# Side-chain replacements in a minibinder against CopZ

The target is the copper chaperone CopZ from Methanococcales.

Target sequence: MEELKLKITGMSCQMCVKTIKNLLSELEGVINVDIDLEAGIGIITYDEKIVNEEEILKNEAFELYPAEKLAN

Starting binder sequence: SDAVAKAIRAILEIARNDPDITLEDVIKPIRAIIRREGLPEAILDRVRQLPDDFEEAPYQGVIDLIAAMARARRAQ

Predicted structure:
């Protein structure tokens, strides 16, 4: 299990958060998606044997809601 | 792939499965997509005329319109 911490922009309401979670949940290997709307931060728990950070970041959600990996 | 169309379909699916979600809760994220893509907000007038059971079939025309306009804008 690994975590990917992201800064996510463009989220304006809780439905945006639910939409991102819904889109990511379709990606095999994503275990949990925790998003803080006010902070613009997402923490994605994933099985590194099934999916990697590159595949997660290519998800269609991030075409609408641009994200970048947080160093810390 | 067509991220705009997929996002709008996800919004409708979420709304169909949660009786506490109102039309305004659906309009807000669609308006955000319209604004981000630089599209005319008048499109929302069409969305407001659609049934509030959030079934996909009545929304298909407006989904296709928004997605096509967004693709055209991104290609410029």
């Amino acid at each position: 299990m690994e975590e990917l911490k992201l800064k996510i922009t463009g989220m304006s309401c809780q439905m945006c958060v639910k939409t991102i979670k819904n889109l990511l949940s379709e990606l095999e290997g994503v275990i949990n998606v925790d998003i803080d709307l006010e902070a613009g931060i997402g923490i994605i728990t994933y099985d590194e044997k099934i999916v990697n950070e590159e595949e997660i970041l290519k998800n269609e959600a991030f075409e609408l809601y641009p994200a970048e990996k947080l160093a810390n | 792939s067509d991220a705009v169309a997929k996002a709008i379909r996800a919004i409708l699916e979420i709304a169909r499965n949660d009786p506490d979600i109102t039309l305004e809760d659906v309009i807000k994220p669609i308006r955000a997509i319209i604004r981000r893509e630089g599209l005319p907000e008048a499109i929302l007038d069409r969305v407001r005329q659609l049934p509030d059971d959030f079934e996909e079939a009545p929304y298909q025309g407006v989904i296709d319109l928004i997605a096509a306009m967004a693709r055209a804008r991104r290609a410029q």

All structures and outcomes here are computed predictions, untested by experiment.

## Trial 1: I14N and D25N

Binder Ile14, in helix 1, packs against target Met15 and Lys18, while binder Asp25, in helix 2, only grazes that methionine. Replacing both with asparagine is expected to weaken the complex greatly relative to the starting design, which is retained.

The variant cannot be placed reliably on the target. Loss of the isoleucine's nonpolar packing is a plausible cause, although the two effects are not separated.

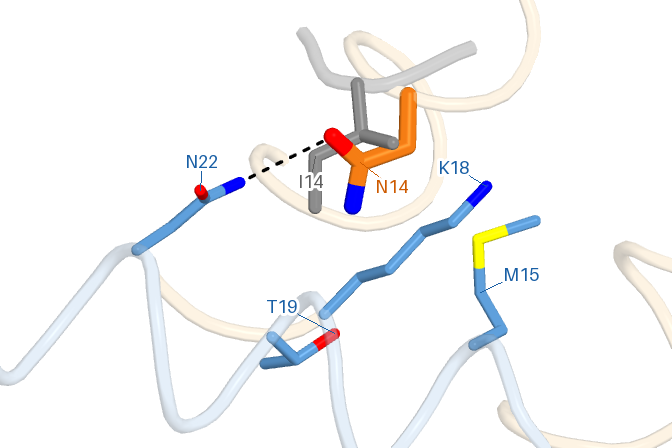
I14N near target Met15, Lys18, Thr19 and Asn22, with the old side chain in gray, the new one in orange and target residues in blue. Throughout, dashed lines are the polar contacts of just the one model drawn; some don't hold up in repeat predictions, and the text doesn't count them.

## Trial 2: A3V

Binder Ala3, early in helix 1, sits against target Glu60, Glu63 and Leu64. The A3V variant is predicted to perform worse against the target than the best design so far, and is set aside.

Its binding geometry is uncertain. Valine branches close to the backbone, so it may fit poorly where a methyl group suffices, and it also favors a helix less than alanine does.

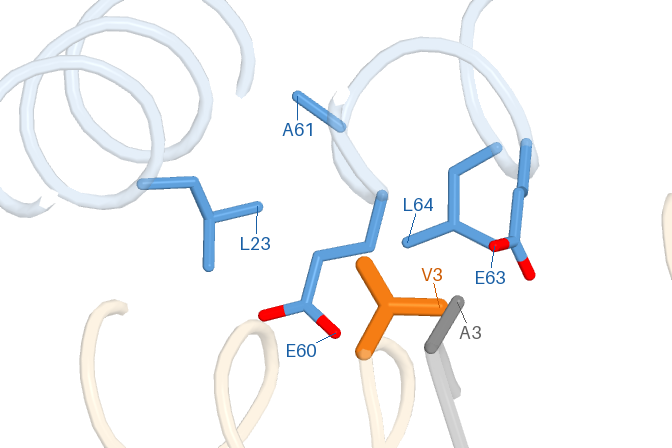
A3V beside target Leu23, Glu60, Ala61, Glu63 and Leu64.

## Trial 3: A3T and E37K

Threonine replaces binder Ala3 next to target Glu60, Glu63 and Leu64, and lysine replaces binder Glu37, a helix 2 residue that brushes the same leucine. The variant's predicted affinity falls below that of the best design so far, and neither replacement is kept.

No dependable model of the complex emerges. Threonine is branched like valine and may pose the same difficulty, but the charge reversal could also contribute.

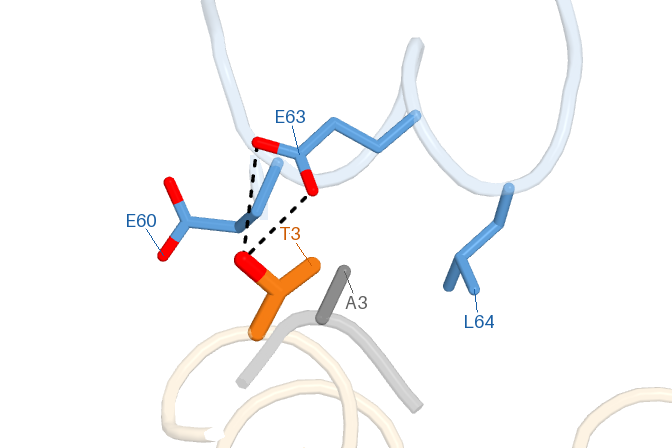
A3T with target Glu60, Glu63 and Leu64.

## Trial 4: S1G and I14Y

Binder Ser1, at the amino terminus, lightly contacts target Glu60 and Glu63, and binder Ile14 rests on target Met15 and Lys18. With S1G and I14Y, the binder's modelled hold on the target is looser, so both are dropped.

The new contacts cannot be assigned with confidence. A tyrosine ring may be too bulky for the isoleucine's place, though an effect of the more flexible terminus is not excluded.

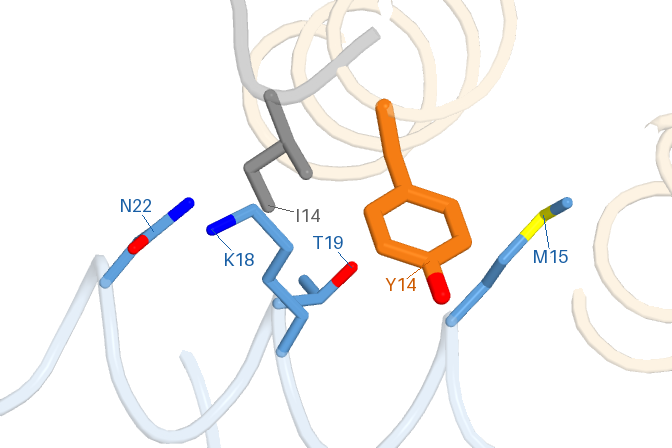
I14Y alongside target Met15, Lys18, Thr19 and Asn22.

## Trial 5: K28E

Binder Lys28, in helix 2, makes only marginal contact with Cys13 in a target loop. K28E is expected to strengthen the complex, and the variant becomes the best design so far.

The new glutamate packs against target Cys13. It forms no salt bridge with the target, so the benefit may come from removing a long, positively charged side chain more than from adding a negative one.

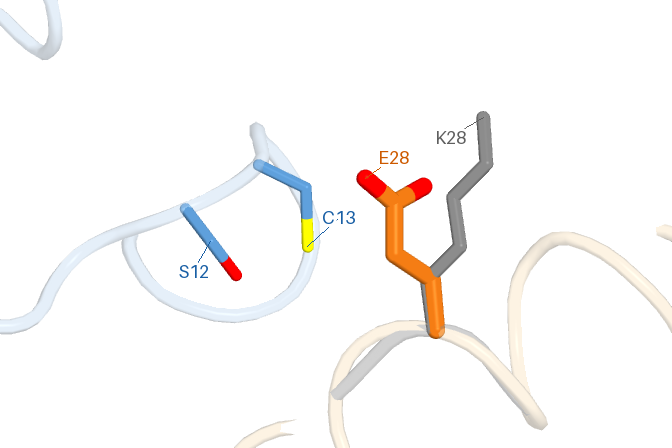
K28E next to target Ser12 and Cys13.

## Trial 6: A3N and P29L

In the best design so far, binder Ala3 lies against target Glu60 and Glu63, and binder Pro29, in helix 2, against target Cys13 and Met15. The variant with A3N and P29L is predicted to perform far worse and is discarded.

Its position on the target is unresolved. Both replacements enlarge a residue already in contact with the target, so crowding at either site could be responsible.

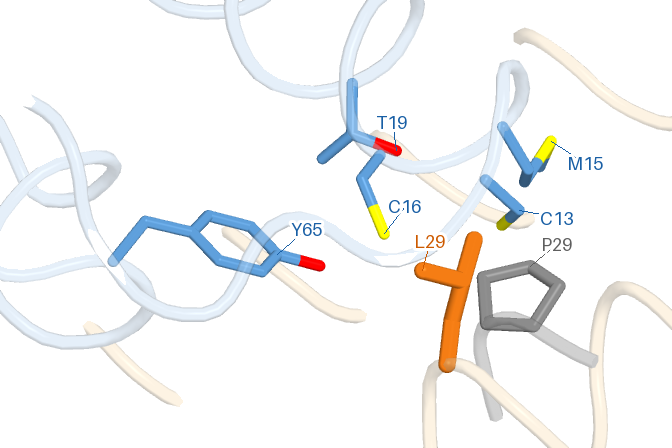
P29L among target Cys13, Met15, Cys16, Thr19 and Tyr65.

## Trial 7: A7G and A10S

In binder helix 1, Ala7 skims target Thr19, Leu23 and Leu64, while binder Ala10 packs against target Asn22 and Leu23. With A7G and A10S, predicted affinity rises far above that of the best design so far, and both are carried forward.

Binder Ser10 keeps the packing against target Leu23 and forms a hydrogen bond to target Asn22. Binder Gly7 lightly touches target Thr19 and Leu64. Elsewhere, binder Lys6 gains packing against target Leu23, and binder Glu13 gains a hydrogen bond to target Asn22. Glycine may let the helix settle closer while the serine hydroxyl pairs with the target's amide, but neither replacement can be credited alone.

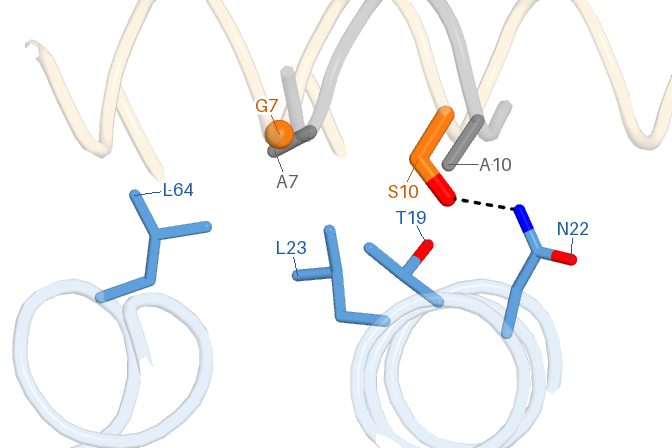
A7G and A10S facing target Thr19, Asn22, Leu23 and Leu64.

## Trial 8: P29G

The ring of binder Pro29 rests on target Cys13 and Met15. Changing it to glycine makes the binder's computed hold much tighter, and this variant becomes the best design so far.

Binder Gly29 only grazes target Cys13, Met15 and Tyr65. Binder Ile21 gains packing against target Lys18, while binder Ile11 loses its packing against target Thr19. These contacts do not readily explain so large a gain. Removing the rigid ring may relax helix 2 or leave room for the target surface.

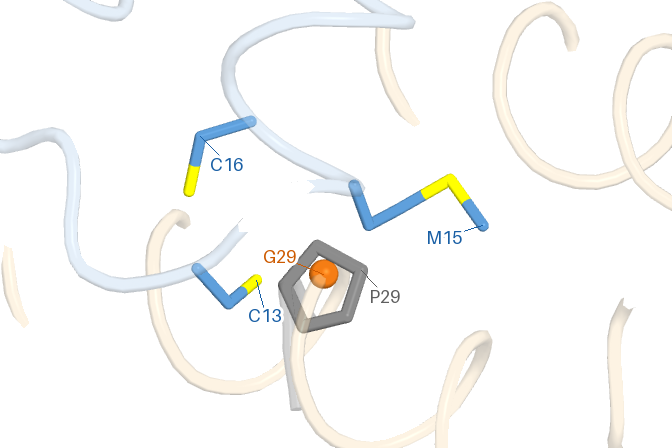
P29G near target Cys13, Met15 and Cys16.

## Trial 9: G7S

Binder Gly7 lies just within reach of target Thr19 and Leu64. G7S is expected to weaken the complex substantially, so glycine stays.

The serine makes faint contact with target Thr19, Leu23 and Leu64. Binder Ala3 loses its packing against target Leu64, while binder Arg36 gains packing against that leucine and a hydrogen bond to its backbone. Even a small polar side chain in this largely nonpolar patch seems to shift how the binder sits.

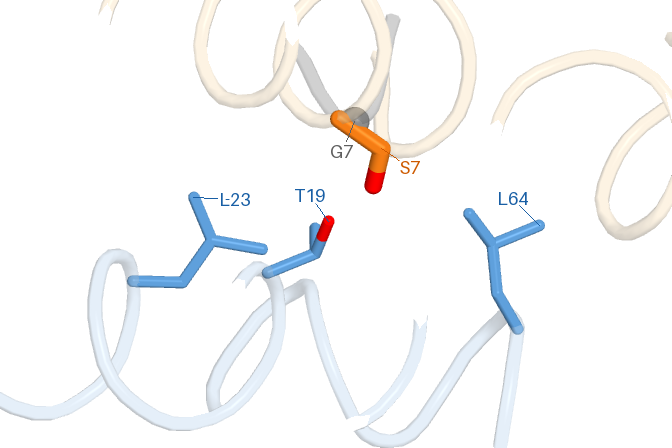
G7S opposite target Thr19, Leu23 and Leu64.

## Trial 10: V26F

Binder Val26, in helix 2, has only a glancing contact with target Met15. The V26F variant is predicted to perform on par with the best design so far and is not adopted.

The phenylalanine likewise just reaches target Met15, and binder Ile11 regains packing against target Thr19. The position appears peripheral enough to accept a ring without profiting from it.

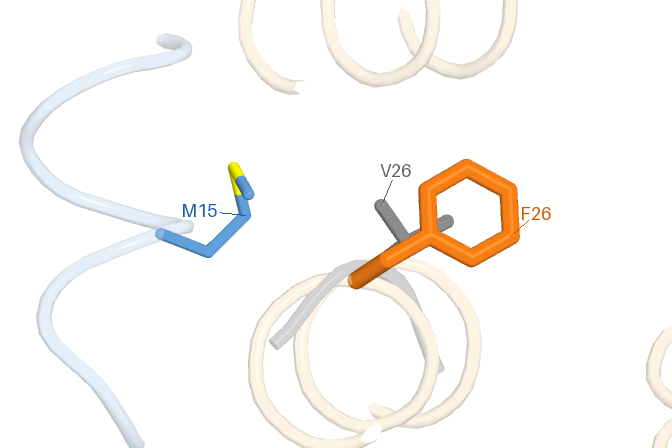
V26F beside target Met15.

## Trial 11: R36H

Binder Arg36, in helix 2, lies against Pro66 in a target loop. The R36H variant's computed affinity sinks far below that of the best design so far, and arginine is retained.

The histidine loses that packing and only brushes target Leu64. Being shorter and mostly uncharged, it probably cannot reproduce arginine's reach toward this edge of the site.

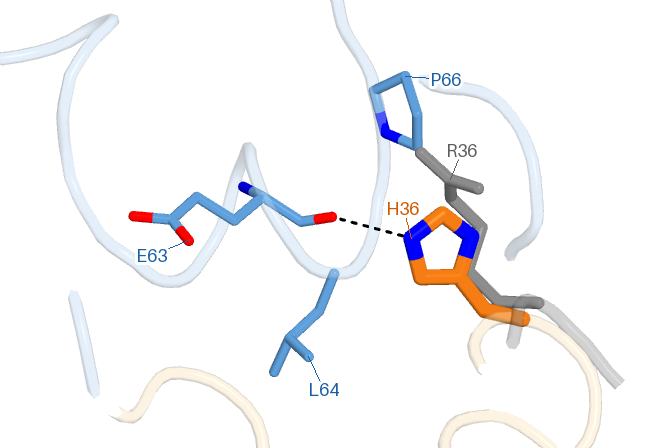
R36H with target Glu63, Leu64 and Pro66.

## Trial 12: E28A

Binder Glu28 packs against target Cys13. Shortening it to alanine leaves the modelled hold neither appreciably tighter nor looser, and glutamate stays.

Alanine packs against the same cysteine, so the carboxylate appears dispensable. This supports the inference that K28E helps mainly by removing lysine.

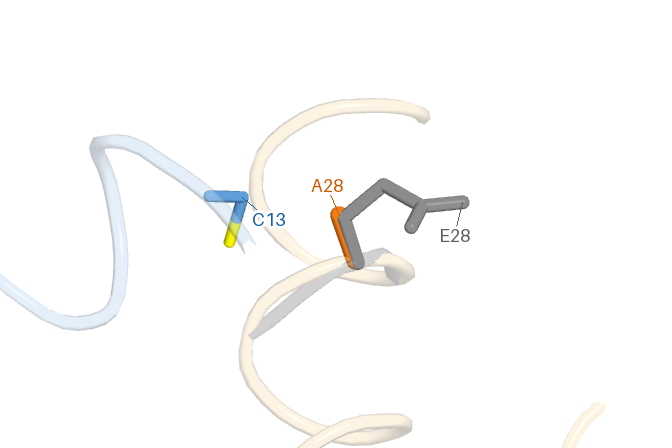
E28A next to target Cys13.

## Trial 13: V4I and K6Y

In helix 1, binder Val4 scarcely contacts target Leu64. Binder Lys6 packs against target Leu23 and Glu60 and forms salt bridges with target Glu26 and Glu60. Together, V4I and K6Y are expected to weaken the complex greatly, and neither is kept.

The isoleucine remains a marginal contact. The tyrosine packs against target Glu60 but loses the salt bridges and the packing against target Leu23. Removing a positive charge between acidic residues is the likelier cause, although it is not tested alone.

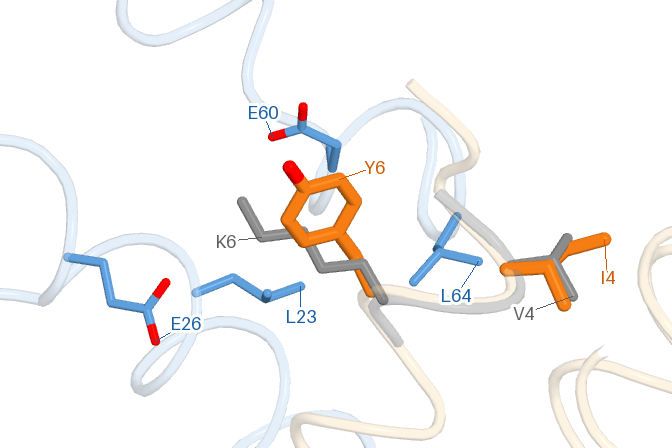
V4I and K6Y near target Leu23, Glu26, Glu60 and Leu64.

## Trial 14: G7W

Tryptophan replaces binder Gly7, which lightly touches target Thr19 and Leu64. The variant is predicted to perform far worse than the best design so far and is set aside.

The indole packs against target Thr19, Ile20, Leu23, Ala61, Leu64 and Tyr65. Binder Ile11 and Ile14 gain packing against target Thr19, and binder Arg36 hydrogen-bonds to the backbone of target Leu64. However, binder Ala3, Glu28 and Arg36 lose their packing against target Leu64, Cys13 and Pro66, respectively. The ring probably acts as a wedge, making contacts of its own while disturbing the fit of both helices.

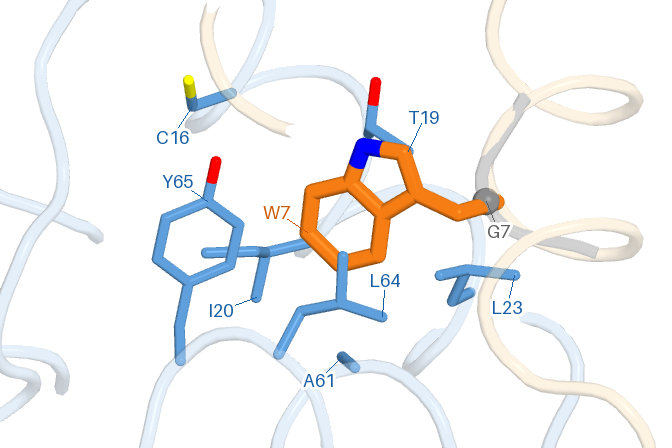
G7W among target Cys16, Thr19, Ile20, Leu23, Ala61, Leu64 and Tyr65.

## Trial 15: E28F and R36L

Binder Glu28 and Arg36 rest on target Cys13 and Pro66, respectively. With E28F and R36L, predicted affinity drops far below that of the best design so far, which remains in place.

Neither new side chain keeps a consistent contact with the target, although binder Arg35 gains a hydrogen bond to the backbone of target Leu64. Given the R36H result, losing arginine could account for the decline, leaving the phenylalanine's share unknown.

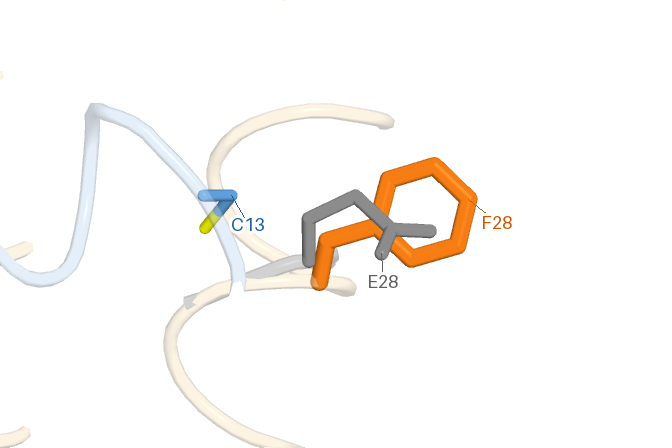
E28F with target Cys13.

## Trial 16: R36V

Binder Arg36, which packs against target Pro66, is replaced by valine alone. The binder's computed hold becomes much looser, and the replacement is rejected.

Valine makes no lasting contact with the target, and binder Arg35 again hydrogen-bonds to the backbone of target Leu64. A short nonpolar side chain apparently cannot span the gap, and the neighboring arginine does not seem to compensate.

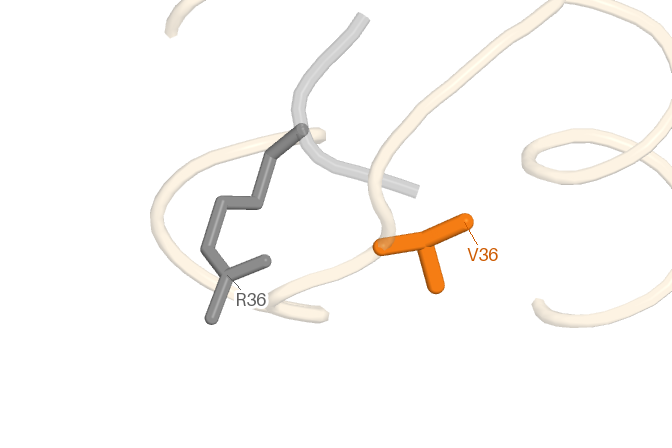
R36V with the old binder laid onto the new pose and no target residue close enough to be drawn.

## Trial 17: G29I

Binder Gly29 sits in light contact with target Cys13, Met15 and Tyr65. G29I is expected to weaken the complex severely, so glycine is kept.

No trustworthy bound arrangement is obtained. Together with glycine's advantage over proline and the result for the variant containing P29L, this suggests that there is little room for a side chain here.

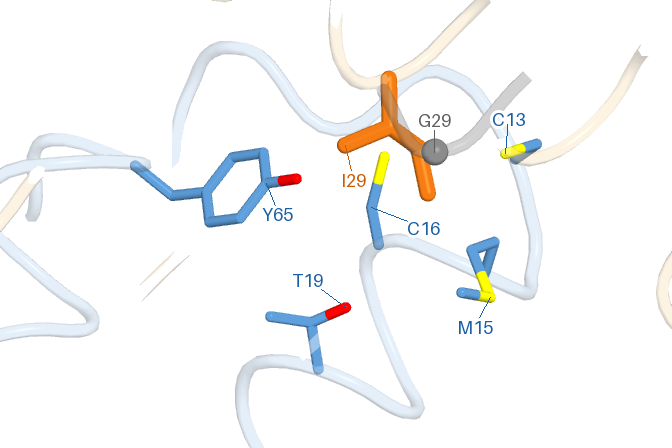
G29I facing target Cys13, Met15, Cys16, Thr19 and Tyr65.

## Trial 18: M69K

Binder Met69, in helix 4, has no persistent contact with the target. The M69K variant's predicted affinity stays about level with that of the best design so far, and the replacement is not carried forward.

Lysine does not engage the target either, which probably explains why the added charge matters so little.

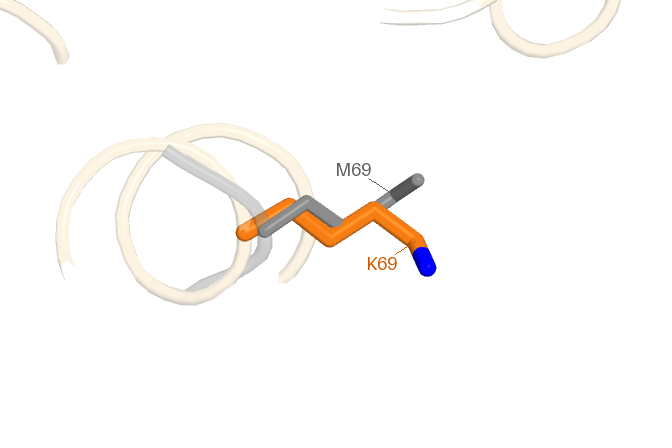
M69K, with no target residue near enough to be drawn.

## Final design

The best design overall carries A7G, A10S, K28E and P29G. It is predicted to bind far better than the starting design, and its interface is modelled with confidence.

Final binder sequence: SDAVAKGIRSILEIARNDPDITLEDVIEGIRAIIRREGLPEAILDRVRQLPDDFEEAPYQGVIDLIAAMARARRAQ

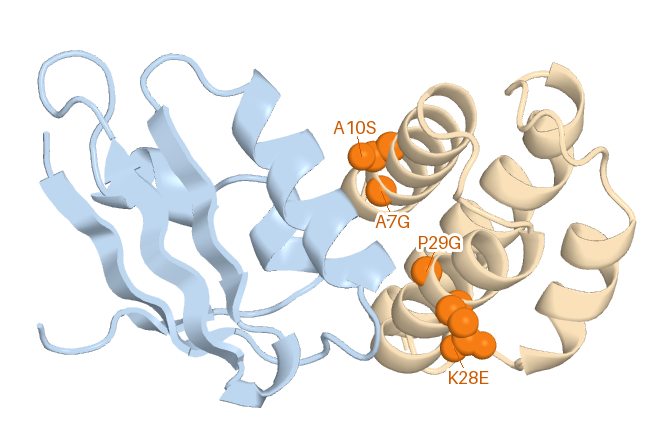
The whole final complex, with the target in pale blue, the binder in pale orange and the side chains that differ from the start as orange spheres.

## What the target wants from a binder

The predictions favor a closely fitting binder helix 1, with a small alanine at position 3 against target Glu60, Glu63 and Leu64, and a positively charged lysine at position 6 between target Glu26 and Glu60. In the favored design, binder Ser10 and Glu13 offer hydrogen bonds to target Asn22, although serine's benefit is seen only together with A7G. Binder Ile11, Ile14 and Ile21 supply aliphatic packing around target Met15.

On binder helix 2, Ile33 covers target Leu64, and the predictions favor the long arginine at binder position 36, reaching target Pro66. Glutamate and alanine serve about equally at binder position 28, beside target Cys13, where lysine is less favorable. Binder positions 26 and 69 tolerate the replacements tried.

The predictions also favor glycine at binder positions 7 and 29, where the target appears to need room more than additional contact. They disfavor adding side chains at those sites, enlarging binder Ala3 or shortening binder Arg36. On the evidence of paired replacements only, they also disfavor removing the charge of binder Lys6 or exchanging binder Ile14 for a polar or aromatic residue.